Student: Which surface does this nanobody cover on its target, a response regulator?

The target sequence is: MRLLIVDDEPLARHELRYLLEGFEQVEQVLEADDGASTLAIVQDEAIDGVFLDIHLTAESGLDVAKKINQLDQPPMIIFATAYDEYALKAFERNARDYIMKPFDQARVKQAVMKLHKALEQQTVSDSASEPATLQQKPTELPLESAAIPIYSDDRFQLVKPRDIMAIEVQQGSIILYLTNKVLTTQGTLKEWEEKLSNDPFLRVHRSYMIHIDHIKEIQPWFNNTYQVIMSDELKIPVSRTYLKTFKQVIGL

The starting nanobody is: QVQLVEYGGGSVQAGGYLRLSCVASGSTISGYIMGWYRQAPGKERELVASIRVGGRTNYADSVKGRFTISRDNAKNTVYLQMNSLKPEDTAVYYCAATRGLMGMFEYWGQGTQVTVSS

This is the structural model for those sequences.
Amino acid sequence: MRLLIVDDEPLARHELRYLLEGFEQVEQVLEADDGASTLAIVQDEAIDGVFLDIHLTAESGLDVAKKINQLDQPPMIIFATAYDEYALKAFERNARDYIMKPFDQARVKQAVMKLHKALEQQTVSDSASEPATLQQKPTELPLESAAIPIYSDDRFQLVKPRDIMAIEVQQGSIILYLTNKVLTTQGTLKEWEEKLSNDPFLRVHRSYMIHIDHIKEIQPWFNNTYQVIMSDELKIPVSRTYLKTFKQVIGL
Amino acid sequence: QVQLVEYGGGSVQAGGYLRLSCVASGSTISGYIMGWYRQAPGKERELVASIRVGGRTNYADSVKGRFTISRDNAKNTVYLQMNSLKPEDTAVYYCAATRGLMGMFEYWGQGTQVTVSS
């Protein structure tokens, strides 16, 4: 899990970071100290959960949560508060949980376990920690990979790997972005990584794989990450978890 | 380059219903994330609902259980069914579309007025 701590007090952020980094389910912890930077990070990074202080300097954490929940795919929110009365308001803002200050390790553990369980129910399959290794091939491939039968729209369609620009996973569904159409089928990204292991595909996000030969443009993006623009103008974020491998493969 | 035109706005009494439609041209919407935004006078534009290519929907808390977004790719059209309307739902409603999988909308309609009188 990738987590964001939002608190304008550096000591509070440090204490919570220390506790969160003690859990193996936590891959990375990011920090923000205001609502504007929180929204930028949530939009730019693949954040799974936000630990959000209610009392921020410039605006209430409750107002920040409202803005986060208006995003297309909002992260789960856990409020951090010194006051019990905010627990009721946290449920009105679709918070997953709340934790009291001063932070208690057992309560923080419960909150992390709730996030992890909720994330697993959203995601049918997950690549644990490392991006898929891409085997590079010459730009000229004389031999075409065999077509893959895809059950979609009550029929089988044969799909050549070269015609797949990108693959998205959405709650147990696989979305294939083909050069001329979109197909939806069942499965996991792990299954597709295995099917396409001999083709020039690269995982760039927990939810996305791309075909390297369909990249039109790579744009710098927020927080020193990248956005990839495919040949048909599909735009796909490269998350920080996959950034190192992406740079190595692309030669950045 | 997709062009979006909203239909179905109008005036209705509180507790009433409206159905907005957004007809797209210039491109098929099957590969787009589609959304409805609204802007009340003097307020910032806010997301009301979105629907992804795979059909997953998301709603603002203020409209959950009352509004339903749907899409018909064959008609190149997105709908917003608005039930149990409240005066605070009064706004200009905008249809939006993107090819960006982070949900940052790139294409916008001109908007349609919805007025809910008490």

Tutor: It covers a patch around the target's D72 and Q73 loop, together with strands carrying E168, Y177, Y208, W221 and K235. Numbering is sequential along each chain, not by an antibody scheme. All structures and binding effects here are computational predictions, with no experimental measurements behind them.

Student: With the starting design as the baseline, should I prioritize R52N when choosing binders to make?

Tutor: No, predicted binding falls sharply. The binder's R52, in CDR2, forms salt bridges with the target's D72 and E168, lies against Q73 and Q170, and hydrogen-bonds to Y208. Asparagine is short and neutral, so it probably cannot bridge those acids, and the variant has no reliable pose.

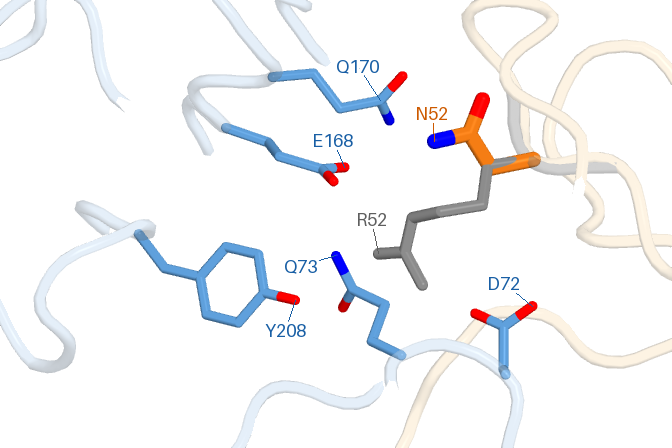
R52N laid onto the earlier pose near target D72, E168 and Y208, with the old side chain gray, the new one orange and target residues blue. Here and below, any dashes link polar atoms that lie close in one sampled model; the description keeps to bonds found in a majority of the models.

Student: Would you expect N58L to destabilise the complex?

Tutor: Yes, the complex is likely destabilised. The binder's N58, in CDR2, only grazes the target's D72 and P74, yet with leucine the docking becomes uncertain. Such light contacts don't explain the loss, though a polar side chain may suit the spot beside an aspartate.

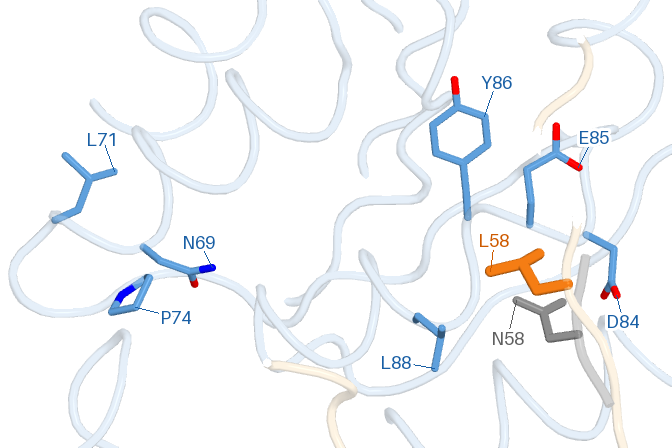
N58L, with target residues including N69, L71 and P74.

Student: What's the binding verdict on R99H?

Tutor: Unfavorable, with much weaker predicted binding. In CDR3, the binder's R99 pairs with the target's D232, rests on L234 and makes a backbone hydrogen bond with K235. Histidine yields no dependable pose, plausibly because it is shorter and mostly uncharged.

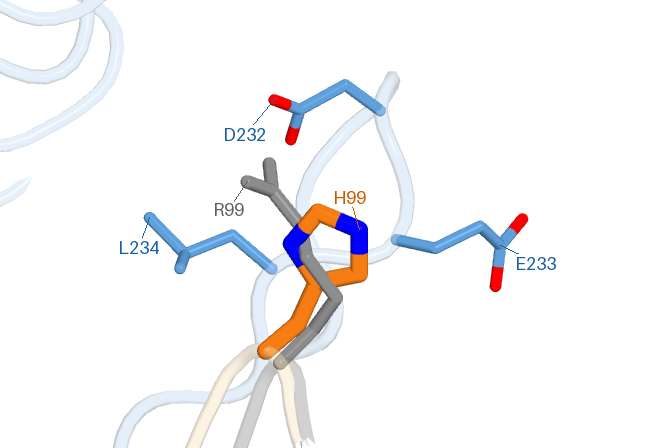
R99H laid onto the earlier pose, beside target D232, E233 and L234.

Student: True or false: G55A would outperform the baseline.

Tutor: False, they are predicted to roughly tie. Glycine and alanine at this CDR2 position both just brush the target's Q170, so the methyl group seems to add little. Elsewhere, the binder's E106 stops packing against the target's K235. The baseline keeps glycine.

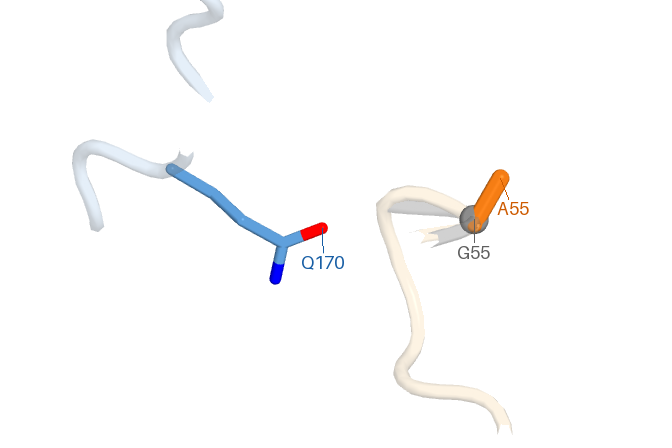
G55A near target Q170, with the old binder laid onto the new pose.

Student: In your opinion, does R52K push affinity up or down?

Tutor: Down, in the prediction, though less steeply than R52N. Lysine keeps the positive charge but gives no trustworthy pose. I infer that charge helps, but that engaging the target's D72, E168 and Y208 together takes arginine's broad guanidinium group.

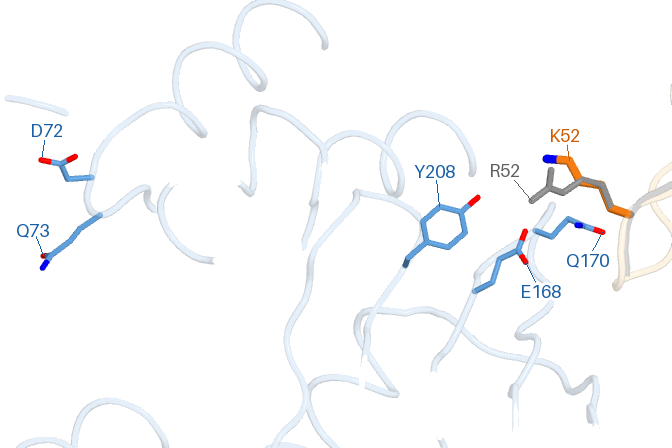
R52K, with target D72, Q73, E168, Q170 and Y208.

Student: Which direction does affinity move with M102G?

Tutor: Upward, as modelled. The binder's M102, in CDR3, packs against the target's Q43, W221 and P237, whereas glycine only skims Q43, L71, D72 and P237. Lost packing doesn't explain a gain, but glycine may let the loop settle more comfortably. This variant becomes the baseline.

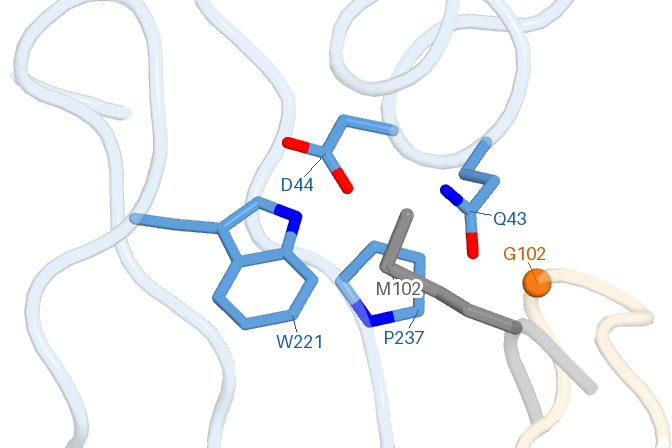
M102G, with target Q43, D44, W221 and P237.

Student: Should I prioritize L101I on top of that?

Tutor: No, computed binding drops a long way. The binder's L101, in CDR3, nestles among the target's Y177, Y208, L234 and I236, while its backbone hydrogen-bonds to Y208 and K235. With isoleucine, no convincing pose emerges. It is just as hydrophobic, so its branching next to the backbone is the likely problem.

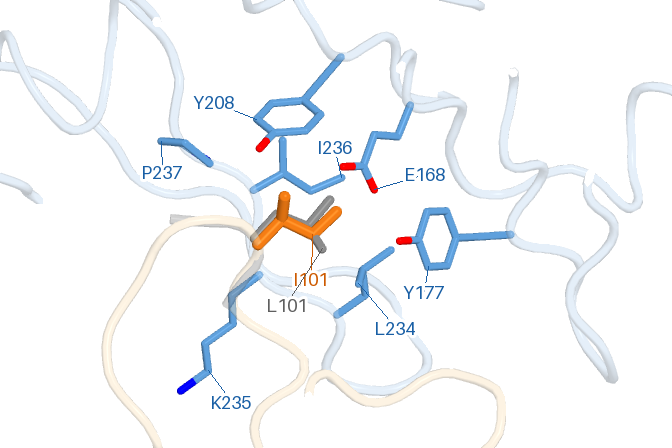
L101I, with target residues including Y177, Y208, L234 and I236.

Student: Would you expect M104D to destabilise the complex?

Tutor: No, stability likely stays about the same. In this baseline the binder's M104, in CDR3, has only glancing contact with the target's Q43 and L71, and aspartate has equally faint contact with W221. Neither seems to contribute much, and methionine stays.

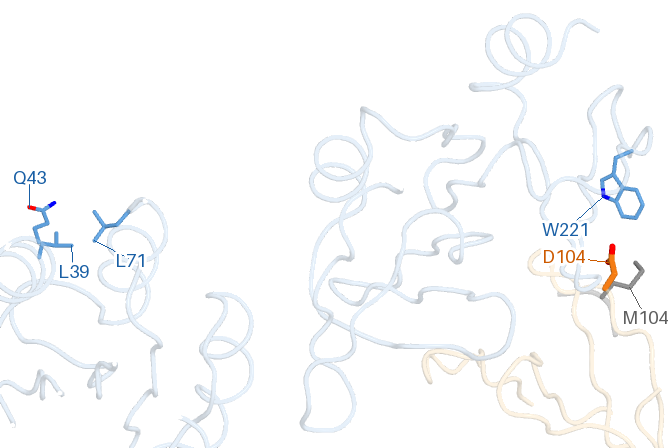
M104D, with target L39, Q43, L71 and W221.

Student: What's the verdict on F105K?

Tutor: Strongly unfavorable for predicted binding. The binder's F105, in CDR3, lies against the target's D72. Lysine might seem a natural partner for that acid, but the variant cannot be placed with confidence. The ring may supply a flat packing surface or support the loop's shape.

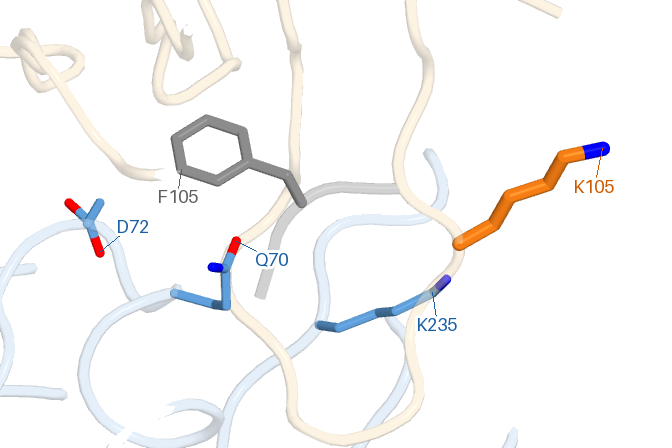
F105K laid onto the earlier pose, near target Q70, D72 and K235.

Student: True or false: R56I would outperform the baseline.

Tutor: True, it is expected to bind better. The binder's R56, in CDR2, packs against the target's Q171 and has no salt bridge to lose. Isoleucine contacts both Q170 and Q171, suggesting that a compact nonpolar group fits well against these glutamines. It joins M102G in the baseline.

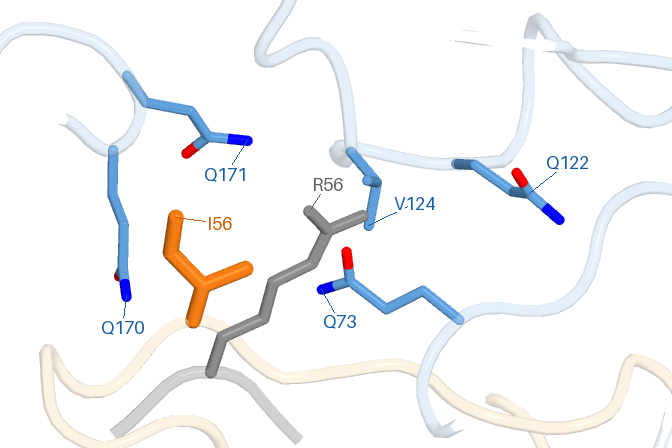
R56I, with target residues including Q73, Q170 and Q171.

Student: Do you think G54A pushes affinity up or down?

Tutor: Down, by the prediction. The binder's G54, in CDR2, sits at the edge of contact with the target's Q170 and I175, and alanine presses against I175. The binder's R52 also trades its packing on Q170 for a hydrogen bond. These changes don't clearly explain the loss, though the turn may need glycine's flexibility.

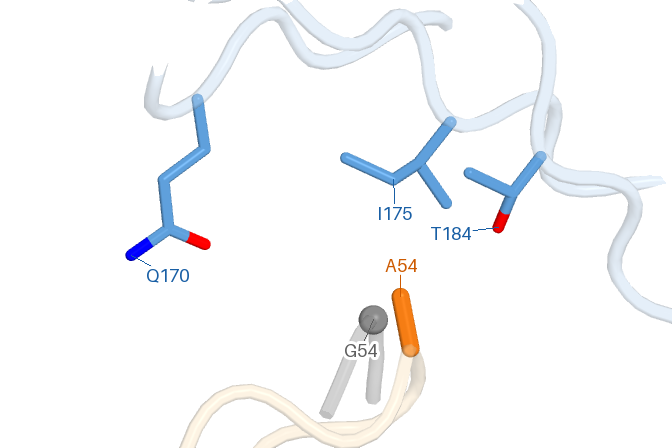
G54A, with target Q170, I175 and T184.

Student: Which way does affinity move with R99Y?

Tutor: Steeply downward, as computed. The binder's R99 here holds the target's D232 through a salt bridge and a hydrogen bond to its backbone, while still contacting L234 and K235. Tyrosine, like histidine, leaves the pose unresolved. Both results suggest that a ring cannot replace a long, positively charged side chain here.

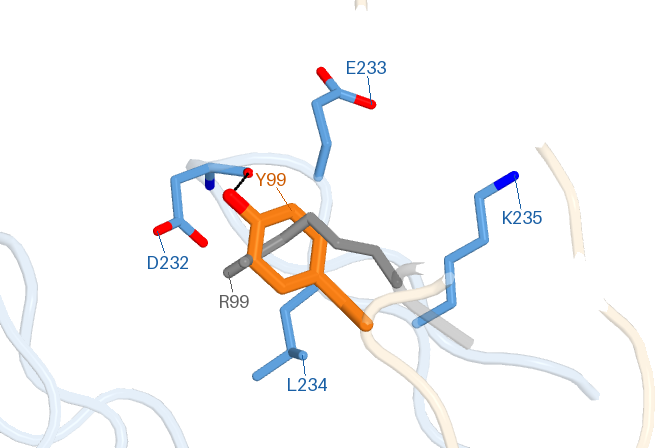
R99Y, with target D232, E233, L234 and K235.

Student: Should I prioritize G100W?

Tutor: Yes, predicted binding rises. The binder's G100, in CDR3, hardly reaches the target's K235. Tryptophan packs against Q43, W221 and K235 and hydrogen-bonds to Q227, apparently filling unused space with a broad, partly polar ring.

Other contacts shift too. The binder's R45 gains a backbone hydrogen bond to the target's Q70, while its L47 and R52 settle against the target's D72 and Q73, respectively. The binder's L101 and M104 lose their packing on the target's Y177 and F222, and its E106 loses a salt bridge to K235. G100W enters the baseline.

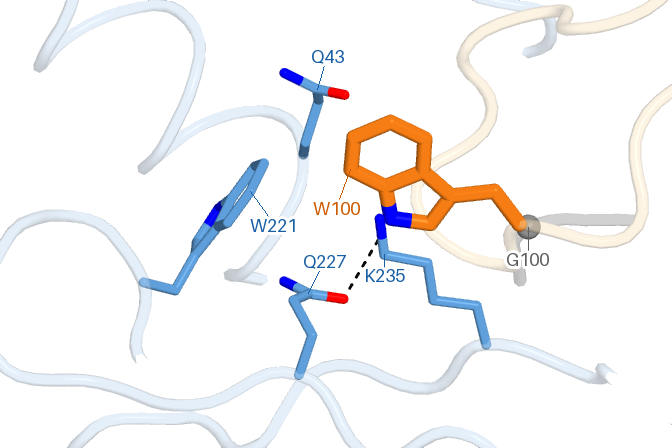
G100W, with target Q43, W221, Q227 and K235.

Student: Would you expect F105D to destabilise the complex?

Tutor: Yes, it is likely to be severely destabilised. The binder's F105 still rests on the target's D72, and aspartate gives no credible pose. Repulsion may contribute, but lysine also fares badly, so losing the ring is the more plausible shared cause.

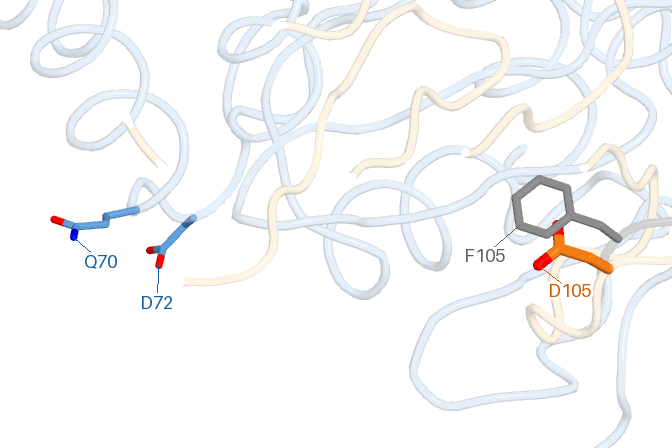
F105D, with target Q70 and D72.

Student: Which design comes out best overall?

Tutor: The one carrying R56I/G100W/M102G. It is predicted to bind far better than the start, although confidence in its interface is only moderate.

Its sequence is: QVQLVEYGGGSVQAGGYLRLSCVASGSTISGYIMGWYRQAPGKERELVASIRVGGITNYADSVKGRFTISRDNAKNTVYLQMNSLKPEDTAVYYCAATRWLGGMFEYWGQGTQVTVSS

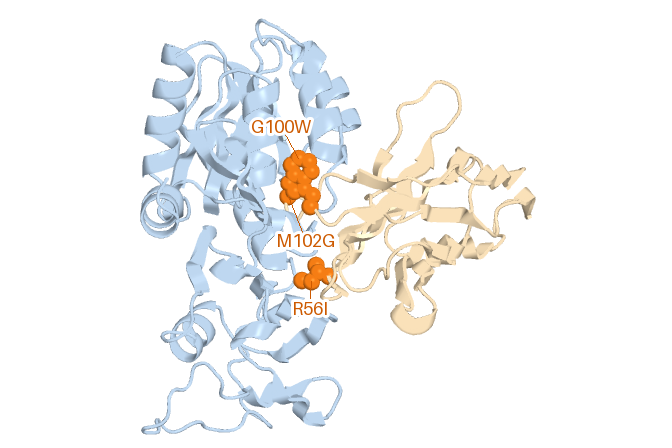
The whole final complex, with the target pale blue, the binder pale orange and side chains that differ from the start as orange spheres.

Student: So what does this target want from a binder?

Tutor: The predictions favor arginine at binder positions 52 and 99, the former pairing with the target's D72 and E168, the latter with D232. They favor leucine at 101 against the target's Y208, L234 and I236, and phenylalanine at 105 against D72. Around those anchors, they prefer tryptophan at 100 beside the target's W221, glycine at 102, and isoleucine at 56 against the target's Q170 and Q171.

Binder positions 55 and 104 tolerate the substitutions tried. The predictions argue against replacing either anchoring arginine, putting isoleucine at 101 or a charge at 105, adding a methyl at 54, or swapping in leucine for the binder's N58, which in the final model hydrogen-bonds to the backbone of the target's D72.